User: The target is a helix-turn-helix transcriptional regulator: MELFVSIGARLRQERERIGLSQTEFAAIADKAGVAGATRQSQSLYEKGKRMPDAGYLAVVAAAGVDVSYVLTGQRQGGVASAPTQEQDSPLTHEERALLENFRHCSPDTRAAIKATSDALAQRRRKKTG

The starting minibinder is: SLEEDLIAFFRSRGIGDEAAERAAIIMLRQLGRDPARLRRHARRLEALIRQAERERRQVPPGSEEGRDFTRLIRDLEVLLLAIRFRIRSQ

In silico complex, binder last:
Amino acid sequence: MELFVSIGARLRQERERIGLSQTEFAAIADKAGVAGATRQSQSLYEKGKRMPDAGYLAVVAAAGVDVSYVLTGQRQGGVASAPTQEQDSPLTHEERALLENFRHCSPDTRAAIKATSDALAQRRRKKTG
Amino acid sequence: SLEEDLIAFFRSRGIGDEAAERAAIIMLRQLGRDPARLRRHARRLEALIRQAERERRQVPPGSEEGRDFTRLIRDLEVLLLAIRFRIRSQ
């Protein structure tokens, strides 16, 4: 299972780049509702003994993991380029927290928050392209 | 929106895996819009699918490893479809 070992090693690299322990990383996935998200499972993923599913990958991508790198082994310049639009994707820690809170609101509350945000952003937006 | 358009595309293809859809949306946001970058990543995913298929043939299909490979291949195929959708939509 050479492929699992390679993916697991790059997943570990990304976790360490972000600065989180295995316990902290697993807690993020658990909080987002990923079934079986424990430190032990994280260790198995990183050793290539178990392959994480797309649900796990989506959650860690939102936390800043470069999923394309984890899967392919190739970085496409997004990490080194601070002024690029790729800093908007993935989200900053603050942006992620806001999005998480938003997703846990009722549909009516989400609509109200979005309308307020759109109004304030439109008033401050300039034609910068 | 990208999310709405991609989800509609996946439904038209008979795909209803919400977790894979979320992963695909986030991956596309990380990759951006450059068609050359998108095509390069599509080729890498195609190669990964072939490698995963070869390695899966080396383990029993009913094993834990065999199921992990099958899930990985399905997930990679969804991600590949998402990239191809974005290339065609530009």

Where do they meet?

Reply: Binder helix 2 lies against target A58, A61 and V67. Helix 3 runs past target L3, T72 and Q76, and helix 4 meets target M1, F4, M51 and A54. All structures and outcomes here are computed predictions, untested by experiment. Each mutant is compared with the parent, the best design so far.

User: Rate I26F+R29T as positive, negative or null for affinity.

Reply: Strongly negative, by prediction. In the parent's helix 2, I26 rests on target A58 and A61, while R29 has no lasting contact. The mutant cannot be placed reliably on the target. Phenylalanine may be too bulky, but either edit could be responsible.

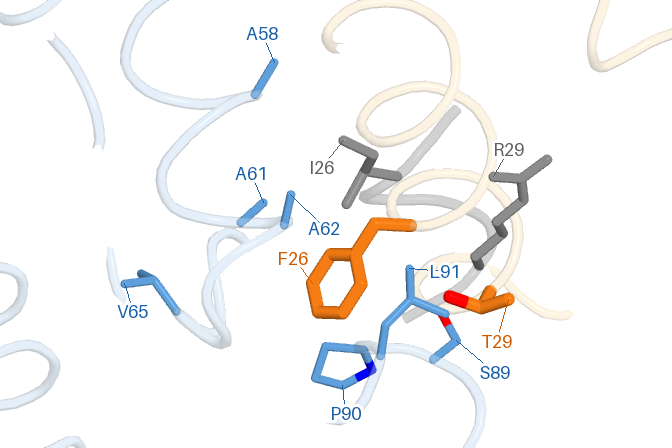
I26F+R29T overlaid on the parent's pose near target A58 and A61, with old side chains gray, new ones orange and target residues blue. Only one of the repeated predictions is pictured each time, with dashes for its possible hydrogen bonds; the discussion ignores those that don't recur across predictions.

User: True or false: M27F+F69Y would favor binding.

Reply: True, as modelled, and this becomes the parent. M27 only grazes target S68, whereas F27 packs against it. In helix 4, Y69 keeps the contacts with target M1 and F4 and adds a hydrogen bond to the M1 backbone. Both edits may contribute.

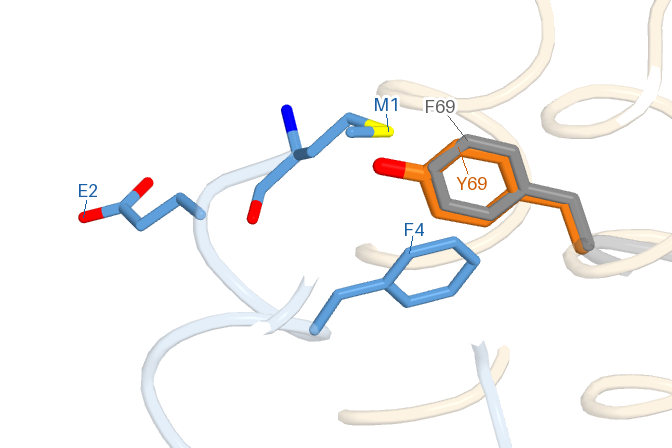
F69Y beside target M1, E2 and F4.

User: Would Q30M+R44L lose grip on the target?

Reply: Yes, its predicted grip loosens, and the pose shifts. Binder Q30 hydrogen-bonds to the backbone of target V65 and V67, and R44, in helix 3, to that of T72. The hydrophobic replacements cannot make these bonds and hardly reach the target. Either loss could matter.

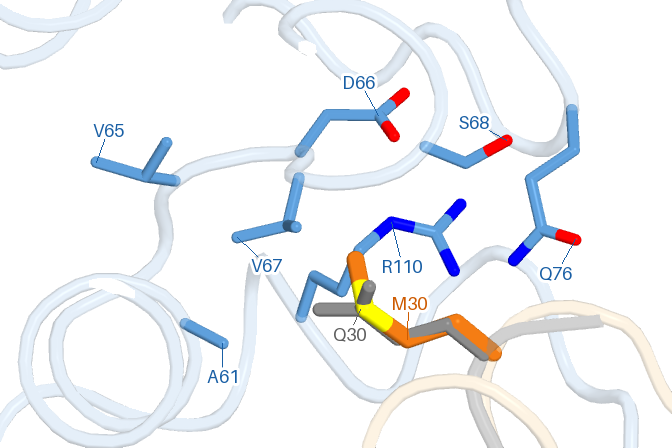
Q30M near target V65 and V67, with the old binder overlaid on the new pose.

User: True or false: H41T makes a weaker binder.

Reply: False, predicted binding strengthens, so H41T joins the parent. In helix 3, histidine's hydrogen bond to target Q76 gives way to a faint touch on Q74, while binder E64 gains contact with target R50. These changes offer no clear explanation.

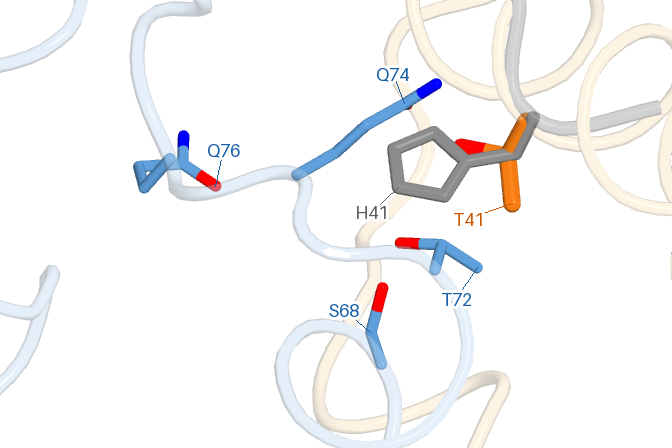
H41T near target Q74 and Q76.

User: Give me a call on Q30V: keep, cut or indifferent?

Reply: Cut; computed binding worsens sharply. Valine just brushes target A61, giving up the bonds to V65 and V67 and the packing on D66. Since this edit comes alone, it suggests that glutamine's amide is an important anchor.

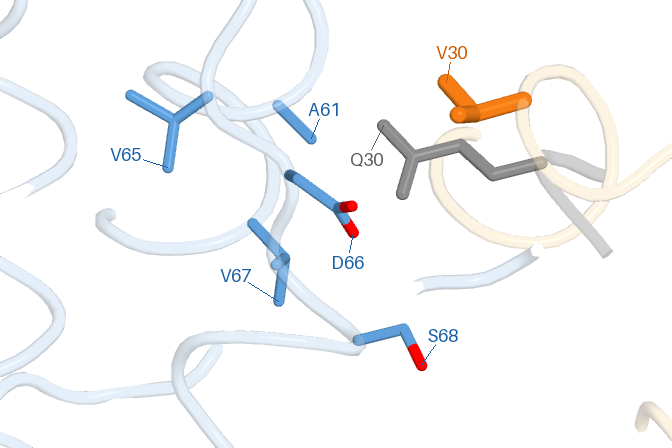
Q30V beside target A61, V65, D66 and V67.

User: Tell me whether Y69F+L72A affects binding.

Reply: It seems to: predicted binding weakens greatly. F69 loses the hydrogen bond to target M1. Nearby in helix 4, L72 spans target L3 and M51, but alanine reaches only M51. A hydrophobic gap plausibly hurts, though the two edits are not separated.

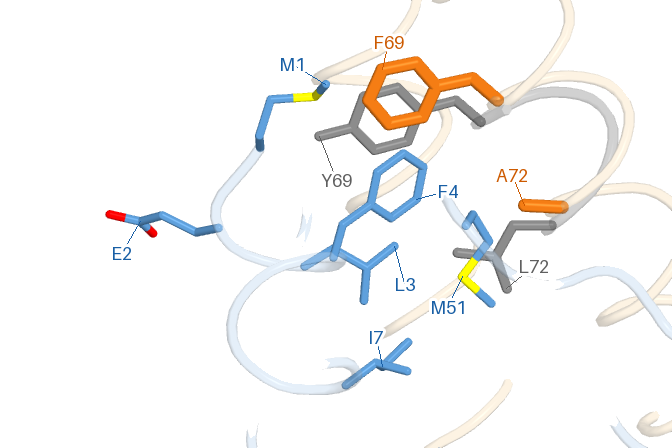
Y69F+L72A among target M1, L3, F4 and M51.

User: How would you rate I26A for affinity?

Reply: Null, most likely, so the parent stays. Alanine gives up most of the packing on target A58 and A61, which apparently contributes little.

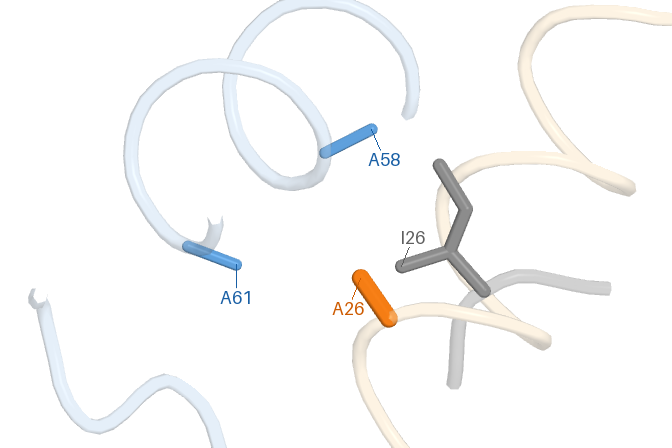
I26A opposite target A58 and A61.

User: True or false: relative to the parent, L48K would favor binding.

Reply: False; it is predicted to disfavor binding and is dropped. Like leucine, lysine packs from helix 3 onto target T72, but it brings a positive charge close to target R10. Repulsion is a likely cause.

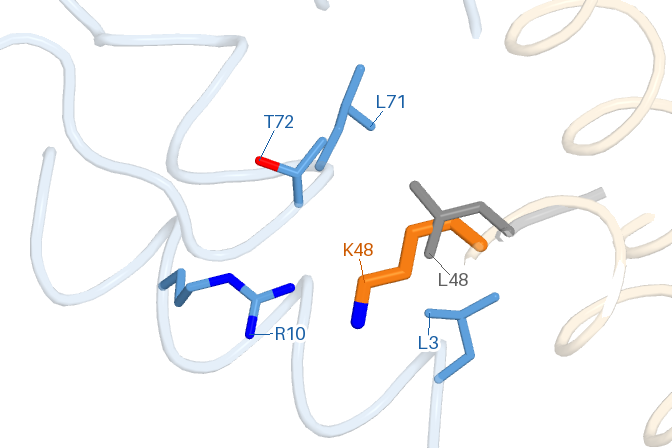
L48K near target R10 and T72.

User: If E65D were made, would it lose grip?

Reply: No, the modelled grip stays about the same, and E65 remains. Both acidic side chains lie against target M1 from helix 4, so the extra length seems unnecessary.

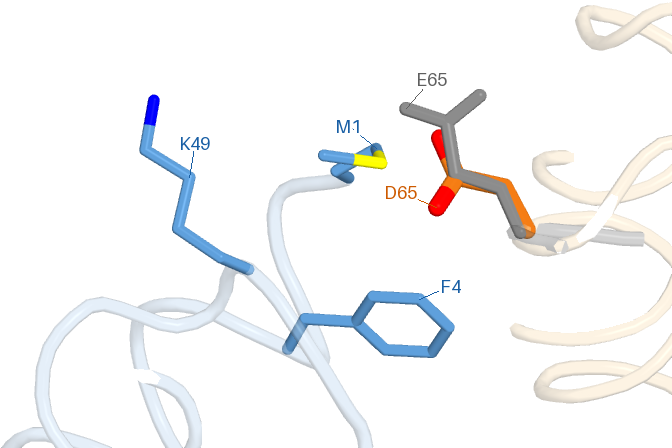
E65D next to target M1 and F4.

User: True or false: Q30N+L76I weakens binding.

Reply: True, by prediction. Asparagine keeps an amide but loses the bonds to target V65 and V67, probably because it is too short. In helix 4, I76 also loses the contact leucine makes with target L71, so the cost may be shared.

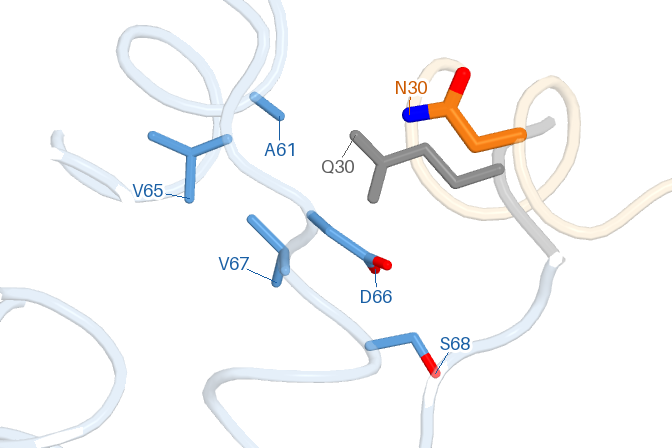
Q30N near target V65, D66 and V67.

User: Keep, cut or indifferent on R22K+L48I?

Reply: Indifferent; predicted binding is flat and the parent stands. At binder position 22, in helix 2, both residues merely skim target A58. I48 retains target T72 and adds L3, consistent with this spot suiting an uncharged, hydrophobic side chain.

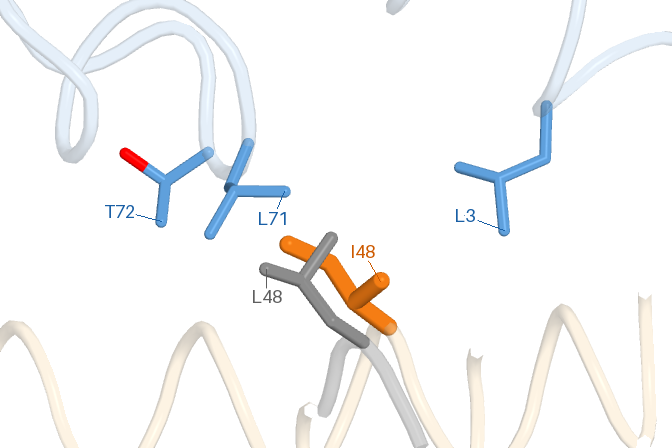
L48I beside target L3, L71 and T72.

User: Does Q51V affect binding?

Reply: It appears to: computed binding falls steeply. Q51, in helix 3, lies against target L3, which valine scarcely reaches. Binder E55 also loses its packing on target E2 and its hydrogen bond to the L3 backbone. The longer glutamine may help seat this end of the target.

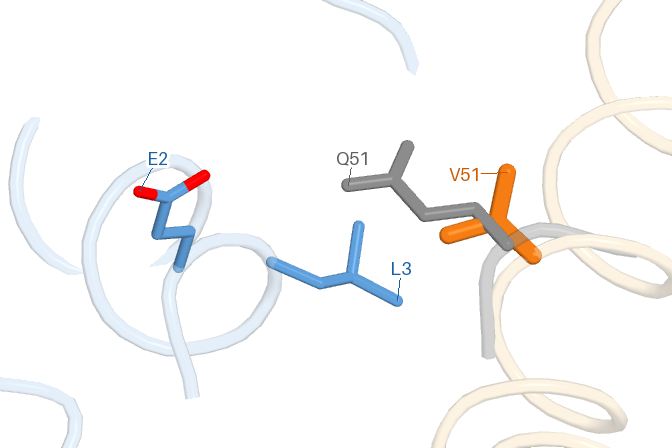
Q51V near target E2 and L3.

User: Is Y69H positive, negative or null for affinity?

Reply: Negative, the prediction says. Histidine still contacts target F4 but loses the hydrogen bond to M1. Tyrosine's longer reach may be what suits this position.

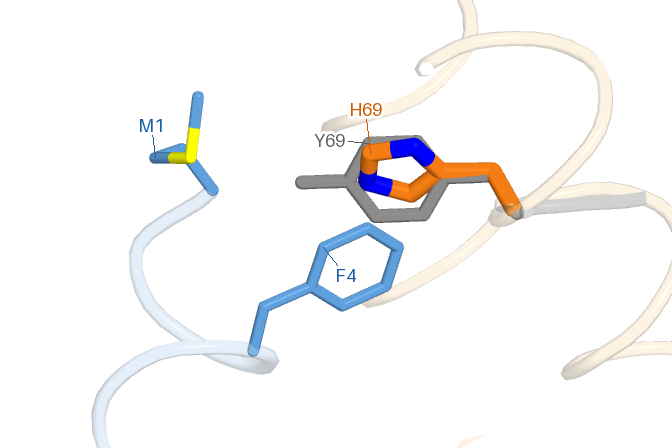
Y69H near target M1 and F4, with the old binder overlaid on the new pose.

User: True or false: R71S would favor binding.

Reply: False; modelled binding worsens. R71, in helix 4, packs on target D53 while sitting near the like-charged R50. Serine makes no lasting contact. Arginine's reach toward the acidic D53 may outweigh the repulsion, though that is uncertain.

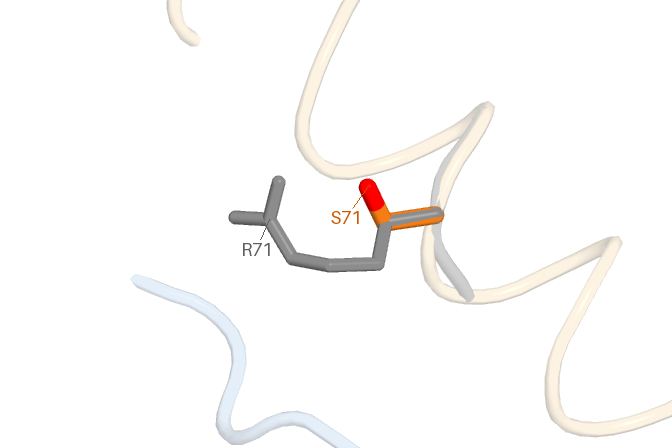
R71S with the old binder overlaid on the new pose and no target residue close enough to be drawn.

User: Would E64D loosen the grip?

Reply: No, the predicted grip is about unchanged, and E64 stays. Aspartate loses glutamate's packing and salt bridge with target R50, so that pairing looks dispensable.

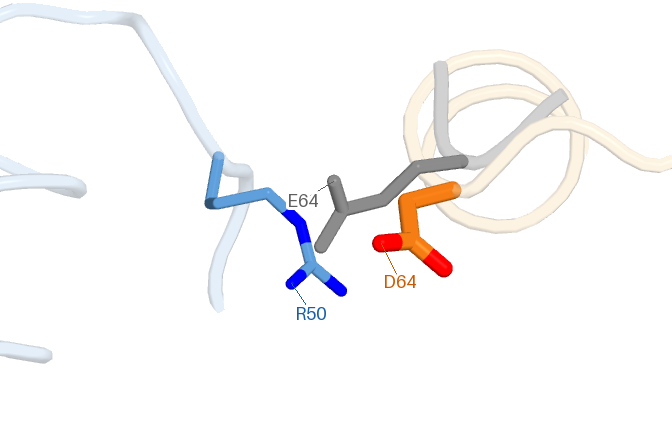
E64D near target R50.

User: True or false: A23L makes a weaker binder.

Reply: False, it is predicted to bind more strongly and becomes the parent. In helix 2, alanine touches target A54 and A58. Leucine keeps both and extends to L57 and V67, probably filling unused hydrophobic space. Binder A19 also gains target A54, while R71 loses D53, so that contact is evidently not essential.

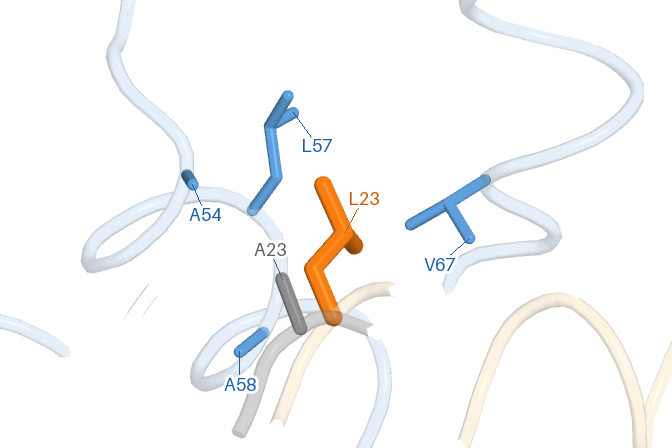
A23L against target A54, L57, A58 and V67.

User: Which design comes out best?

Reply: The one carrying A23L+M27F+H41T+F69Y. Its predicted binding is far better than the starting design's, and its interface is modelled with confidence.

Its sequence is: SLEEDLIAFFRSRGIGDEAAERLAIIFLRQLGRDPARLRRTARRLEALIRQAERERRQVPPGSEEGRDYTRLIRDLEVLLLAIRFRIRSQ

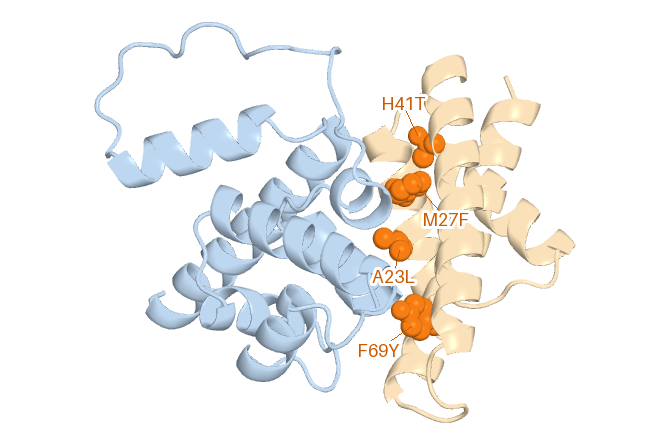
The whole final complex, with the target pale blue, the binder pale orange and side chains that differ from the start as orange spheres.

User: What does this target want from a binder?

Reply: On binder helix 2, the predictions favor leucine at 23 for the hydrophobic patch around target L57 and V67, and glutamine at 30 to bond with the target backbone. F27 fits against target S68, though it is never tested alone.

On helix 3, they favor threonine over histidine at 41, a hydrophobic residue at 48, and glutamine at 51 against target L3. On helix 4, they favor tyrosine at 69 against target M1 and F4, although its hydrogen bond is absent from the final model, and arginine over serine at 71. R44, L72 and L76 seem worth retaining, on the evidence of paired edits only. Binder E55, D68 and D75 also bond to the target backbone but are never varied.

Binder positions 64 and 65 tolerate a shorter acid, and 26 tolerates alanine, though bulk there is suspect. The changes to avoid, by these predictions, are a positive charge at 48, a shorter side chain at 51, and any replacement at 30 that gives up its backbone hydrogen bonds.